# A nanobody against a bacterial DUF4258 protein

The starting design is a nanobody that lies across a strand and its neighbouring loops on a bacterial DUF4258 domain-containing protein, using all its CDRs and some framework. Every structure and binding effect described here comes from computation, with nothing measured.

Target sequence: MVKRKSLRPAKEPNLMQKIRVALASGDYLDTVHASERQAERNITAPEYEYVLKHGWHEASKDRLDESYDAWNYAIRGRTLEQRELRVIVSFDPAGLLIITVIDLEVA

Starting nanobody: QVQLQESGGGLVQAGGSLRLSCAVSGIDDGKYFGYWYRQAPGKQRELVAIILTSGGANYADSAKGRFTISRDNTKNTVYLQMDNLKPEDTAVYYCNALHGGVKYWGQGTQVTVSS

Residues are numbered sequentially along each chain, without an antibody numbering scheme. In CDR1, the binder's F33 sits between target L29 and the turn running from D92 to G95. From CDR2, T53 and S54 hydrogen-bond to target D92, while N58 reaches the backbone of target V32. In CDR3, G100 and G101 make backbone hydrogen bonds with target D27. Each mutant is compared with the parent sequence, the best design up to that point.

## The loops around target D27 and D92

The first mutant, G100Y, replaces one of the CDR3 glycines bonded to target D27. As a result, predicted affinity decreases. The mutant cannot be placed reliably on the target, so any reason is tentative, but the loop may need glycine's flexibility or small size. The parent sequence stays.

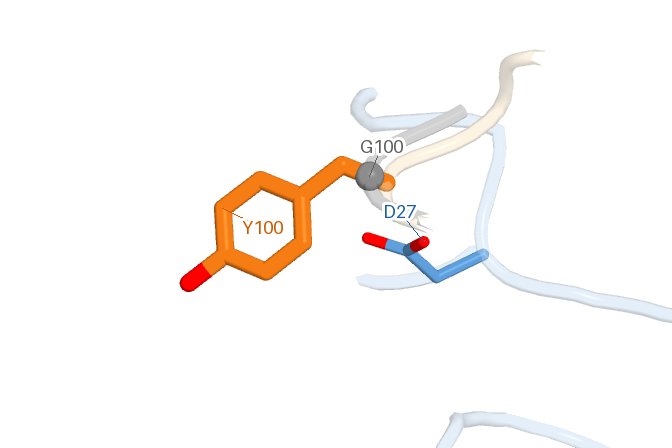
G100Y near target D27, with the mutant laid onto the earlier pose, the old side chain gray, the new one orange and target residues blue. In every panel, a dashed line is a polar contact in that particular model; some don't hold up in repeat predictions, and the text doesn't count them.

Next, F33I comes together with T53H. The binder's F33 touches target Y28, L29, D92, A94, G95 and L97, while T53 hydrogen-bonds to target D92 and leans on P93. When both changes are applied, modelled binding weakens sharply. Again no trustworthy pose emerges, and the loss cannot be divided between the changes. Neither is kept.

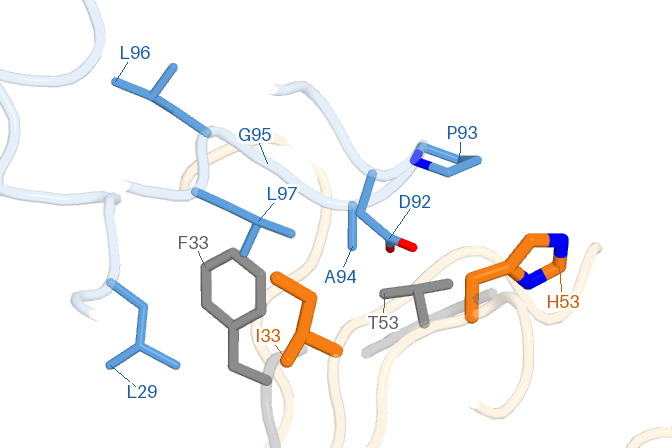
F33I and T53H with target L29 and the stretch from D92 to L97.

## CDR2 and CDR1, from the target helix to the D92 turn

N58D alters the CDR2 asparagine that hydrogen-bonds to the backbone of target V32. For this binder, the change is predicted to help binding. D58 bonds to the backbone of both target V32 and H33 and rests against T31 and V32, and the binder's D61 gains a backbone hydrogen bond to target E36. V32 and H33 begin a helix, where exposed backbone NH groups welcome a negative charge, so the aspartate probably acts as a helix cap. N58D joins the parent sequence.

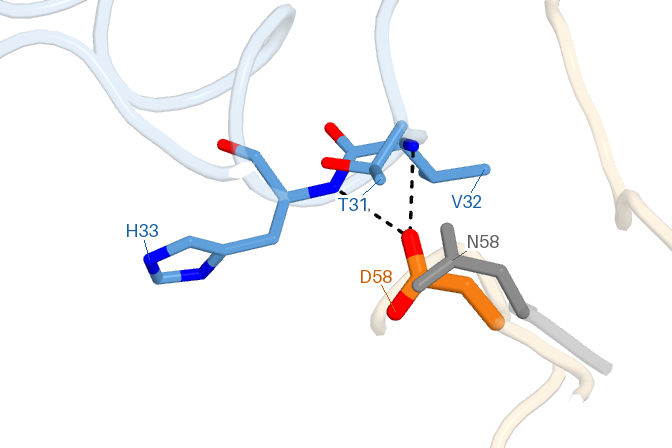
N58D beside target T31, V32 and H33.

S54T adds a methyl group to the serine that makes a backbone hydrogen bond with target D92. With this change, predicted affinity holds about level. T54 only grazes target D92 and P93, which suggests that the lost bond matters little in this setting. The parent sequence keeps serine.

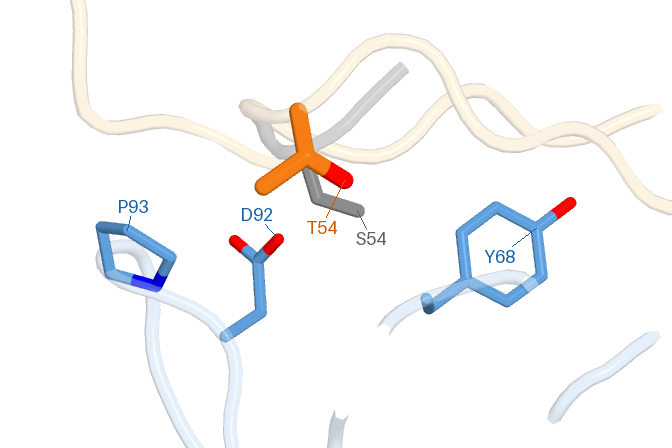
S54T with target Y68, D92 and P93.

F33I is now made alone, in a parent sequence whose phenylalanine touches target L29, D92, A94, G95 and L97. When it is applied, the computed hold on the target weakens. Isoleucine keeps most of these neighbours but misses G95. The binder's D58 also leaves target T31, and G100 loses its bond to target D27. A shorter, branched side chain probably fills this site less well than a flat ring, so F33 stays.

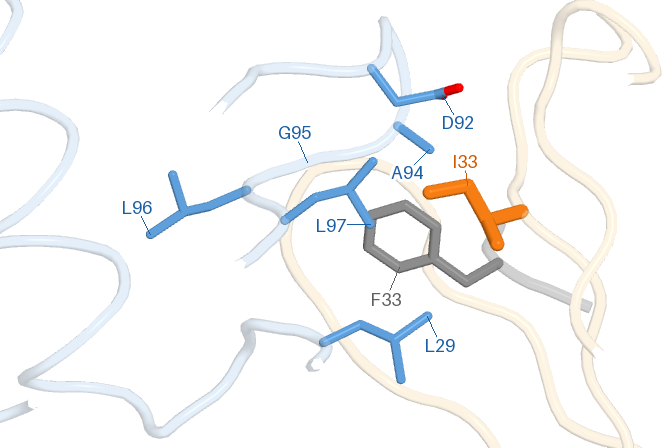
F33I among target L29, D92, A94, G95, L96 and L97.

## CDR2 against the target's strands

The next mutant combines L52T and G56R. The binder's L52 rests on target L97, and G56 just brushes target Y68. Together, the changes are predicted to help binding greatly. T52 keeps the L97 contact and adds a hydrogen bond to target D92, while R56 forms a salt bridge with target D65 and lies along Y68 and L97. The binder's S54 gains a further bond to D92, though F33 loses touch with L97. Both new residues look suited to these acidic partners, but this mutant cannot apportion the credit. Both are carried forward.

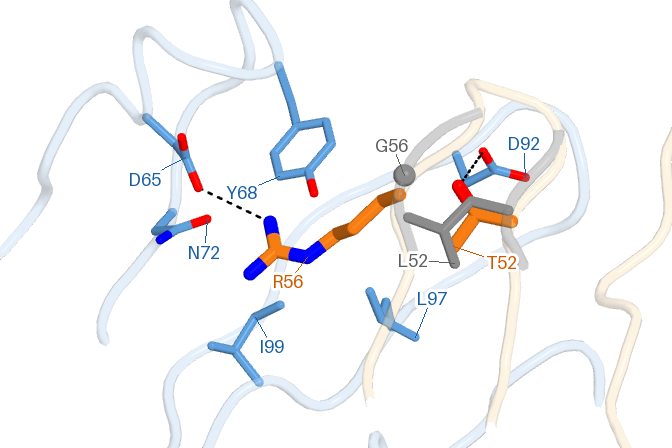
G56R and L52T with target D65, Y68, N72, D92, L97 and I99.

T53A removes the hydroxyl from a threonine that bonds to target D92 through both backbone and side chain and touches P93. As a result, modelled affinity decreases. Alanine keeps the backbone bond and the P93 contact, so the missing hydroxyl bond is the likeliest cause. Further off, the binder's D58, D61 and L98 lose contacts with target T31, E36 and Y28, respectively. T53 is retained.

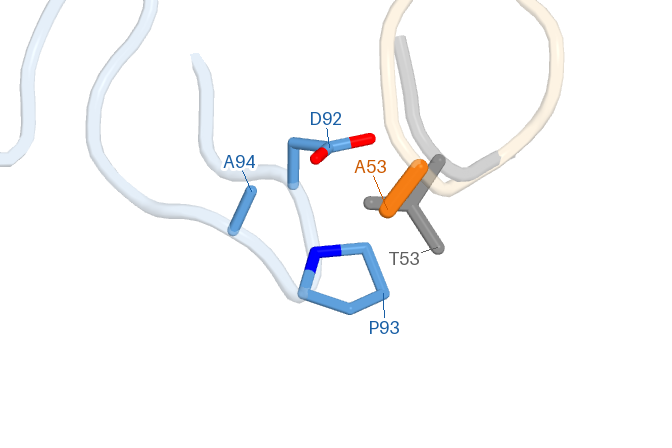
T53A beside target D92, P93 and A94.

S54K and D58R put positive charges in place of the serine bonded to target D92 and the aspartate bonded to target V32 and H33. When they are applied, predicted binding weakens greatly. The nanobody adopts a different pose, with K54 against target G26 and R58 bonded to the backbone of target P93 and A94. Arginine should be a poor match for the start of a helix, but the lysine may contribute too. Both are dropped.

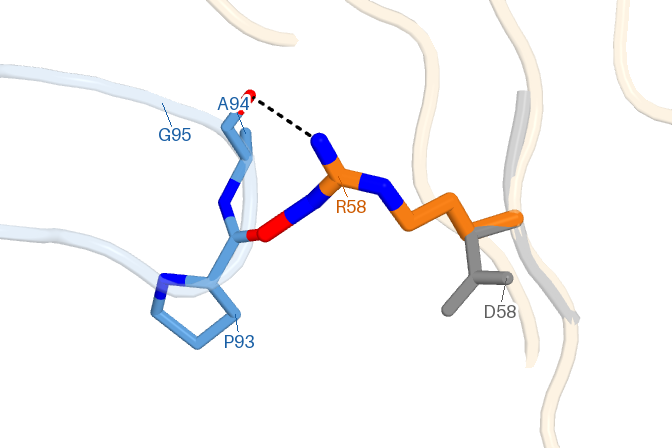
D58R near target P93, A94 and G95, with the old binder laid onto the new pose.

## The helix start and the surface around target L29

D58N restores the original asparagine in place of the aspartate that touches target T31 and bonds to the V32 and H33 backbone. For this binder, the reversal is predicted to hinder binding. N58 still touches T31 but makes neither hydrogen bond, and the binder's L47, D61 and L98 lose contacts with target V32, E36 and Y28. The two side chains are nearly the same size, which points to the carboxylate as the useful feature. D58 stays.

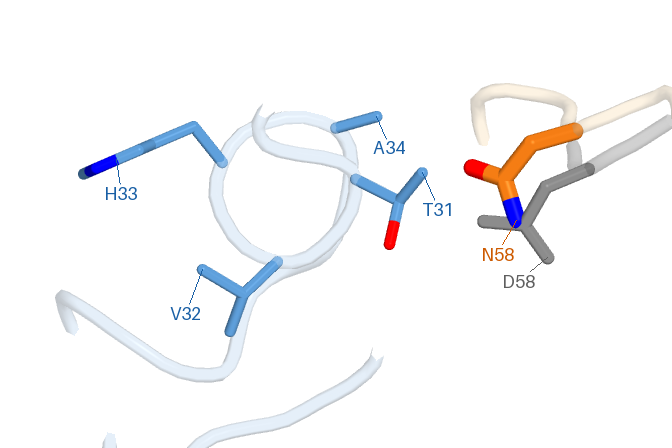
D58N with target T31, V32, H33 and A34.

F33I is tested with T52 and R56 present, where the ring contacts target L29, D92, A94 and G95. As a result of the change, computed affinity falls steeply. Isoleucine again misses G95. The binder's I50 and L98 both come away from target L29, with L98 now touching D27, and S54 loses a bond to target D92. The ring seems to help seat its neighbours as well as itself, and it remains in the parent sequence.

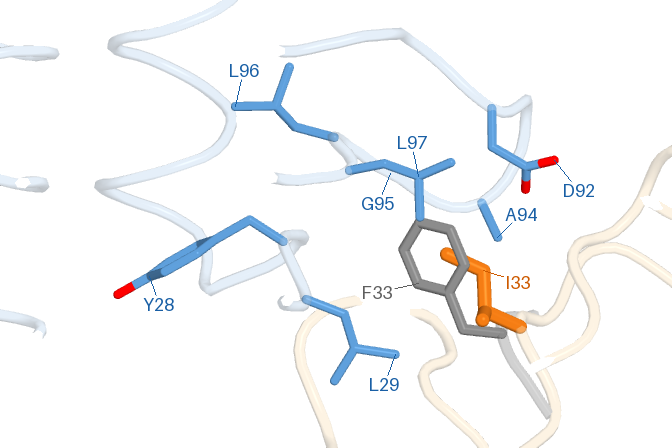
F33I among target Y28, L29, D92 and A94 through L97.

L98T changes a CDR3 leucine that lies against target Y28 and L29. When it is applied, the predicted association becomes much weaker. T98 makes no lasting contact with the target, and the binder's D58 slips off target T31. Threonine is probably too short and polar to cover this hydrophobic patch, so leucine is kept.

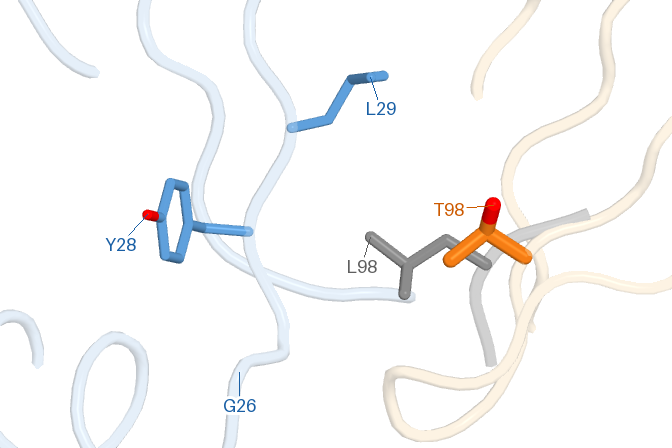
L98T near target G26, Y28 and L29.

## The rim near target Y68 and V32

Y32S and A57P change two peripheral binder residues: Y32 in CDR1 skims target A94, and A57 in CDR2 skims target Y68. For this binder, the pair is predicted to hinder binding severely. S32 remains marginal, P57 settles against Y68, and the binder's K31 gains a contact with A94. These contacts do not explain the loss. Proline might strain CDR2, or the tyrosine might support CDR1, but neither change is tested alone and neither is kept.

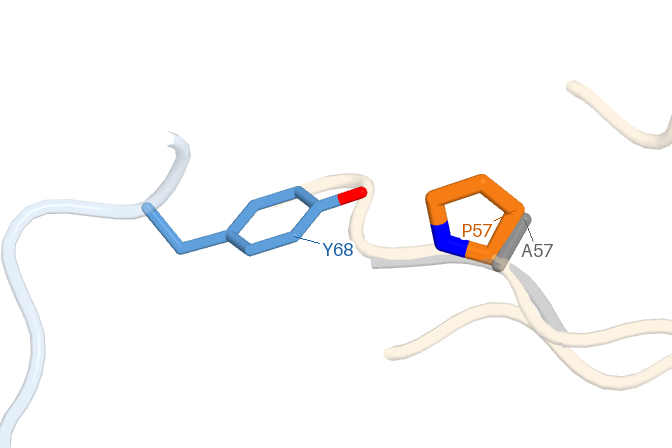
A57P beside target Y68.

R56S shortens the arginine that pairs with target D65 and runs along Y68 and L97. As a result, predicted affinity drops sharply. Serine keeps only the Y68 contact, and the binder's D58, D61 and L98 also lose contacts. Arginine's reach and charge therefore seem to matter in their own right, and probably account for at least part of the earlier gain with L52T. R56 stays.

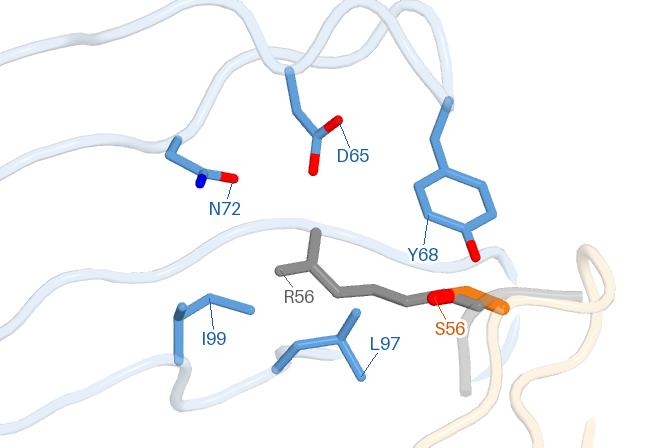
R56S with target D65, Y68, N72, L97 and I99.

Y59I replaces a CDR2 tyrosine that hardly reaches target V32. When it is applied, modelled binding strengthens. Isoleucine is just as distant from V32, but the binder's nearby D61 now rests against target E36 and forms a salt bridge with R37. The benefit appears indirect, perhaps because the smaller side chain lets this segment settle closer to the helix. Y59I enters the parent sequence.

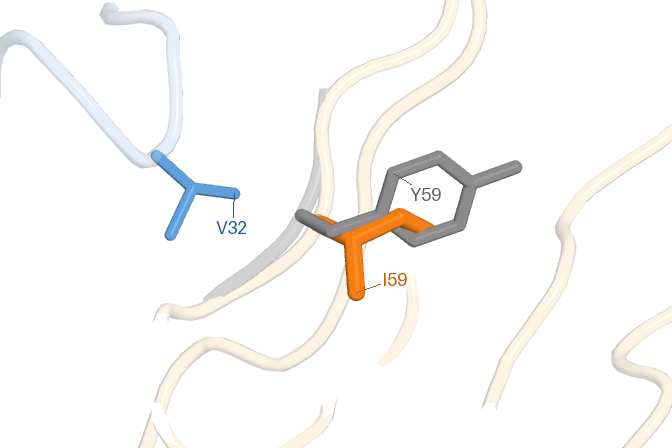
Y59I near target V32.

## The helix start and the Y28 patch

With I59 next door, D58N again removes the carboxylate that sits by target T31 and bonds to the V32 and H33 backbone. For this binder, the change is predicted to hinder binding strongly. N58 makes only glancing contact with T31 and H33. The binder's D61 loses its salt bridge to target R37, and L98 lifts off target Y28 and L29. The cap plausibly steadies much of the interface, and aspartate is retained.

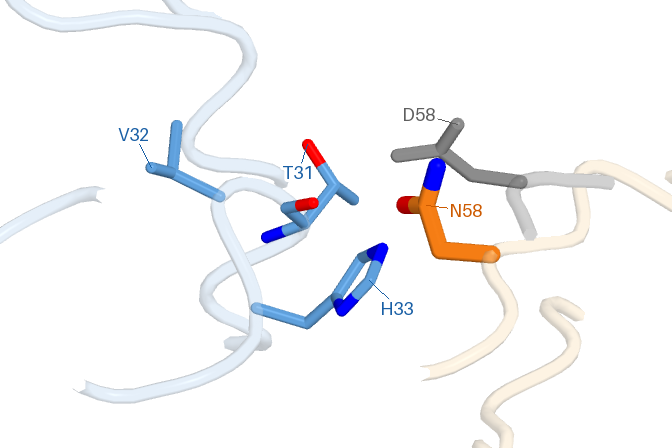
D58N beside target T31, V32 and H33.

L98S puts a small polar residue in place of the leucine covering target Y28 and L29. As a result, computed affinity decreases greatly. Like threonine, serine finds no stable contact, and the binder's D58, D61 and G100 lose interactions with target T31, R37 and D27. Both substitutions suggest that this position needs hydrophobic bulk, and L98 stays.

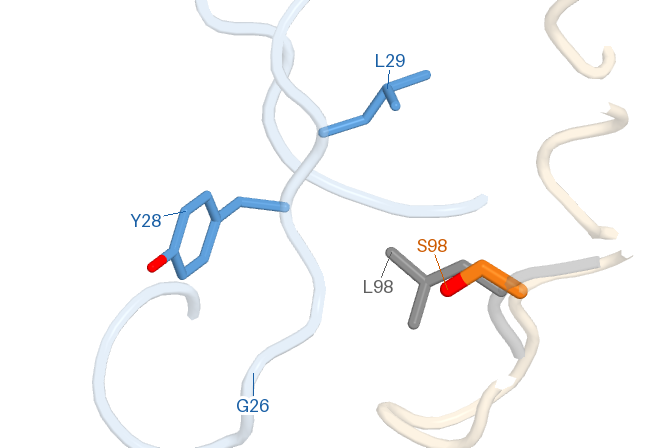
L98S near target G26, Y28 and L29.

## The whole interface

The best design carries L52T, G56R, N58D and Y59I. It is predicted to bind far better than the starting nanobody, and its interface is modelled with confidence.

Final nanobody: QVQLQESGGGLVQAGGSLRLSCAVSGIDDGKYFGYWYRQAPGKQRELVAIITTSGRADIADSAKGRFTISRDNTKNTVYLQMDNLKPEDTAVYYCNALHGGVKYWGQGTQVTVSS

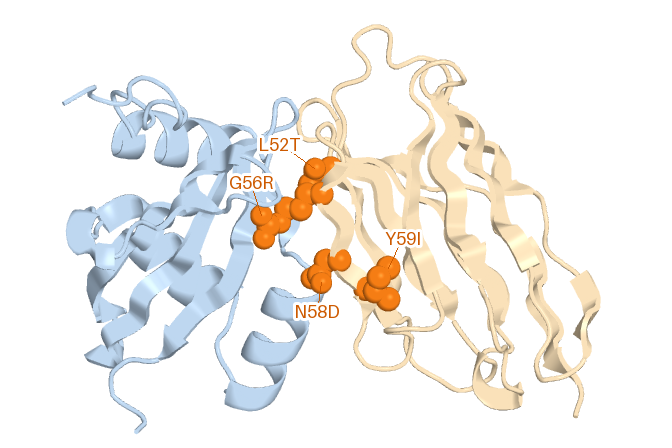
The final complex, with the target pale blue, the binder pale orange and the side chains that differ from the start shown as orange spheres.

The predictions favor a hydrophobic centre held in place by specific polar contacts. At the centre, the binder does best with phenylalanine at 33, between target L29 and the D92 turn, and leucine at 98, over target Y28 and L29. Around it, they favor aspartate at 58 for the helix backbone at target V32 and H33, arginine at 56 for target D65, and a hydroxyl at 53 for target D92. T52 also bonds to D92, although its separate value is untested. Isoleucine is preferred to tyrosine at 59, apparently because it helps the binder's D61 reach target R37, and position 54 accepted threonine as well as serine when tried.

The models argue against trading the ring at 33 for isoleucine, making 98 small and polar, removing the charge at 56 or 58, or losing the hydroxyl at 53. Tyrosine at 100 and the pairs S54K with D58R and Y32S with A57P are also disfavored, though the reasons are less certain.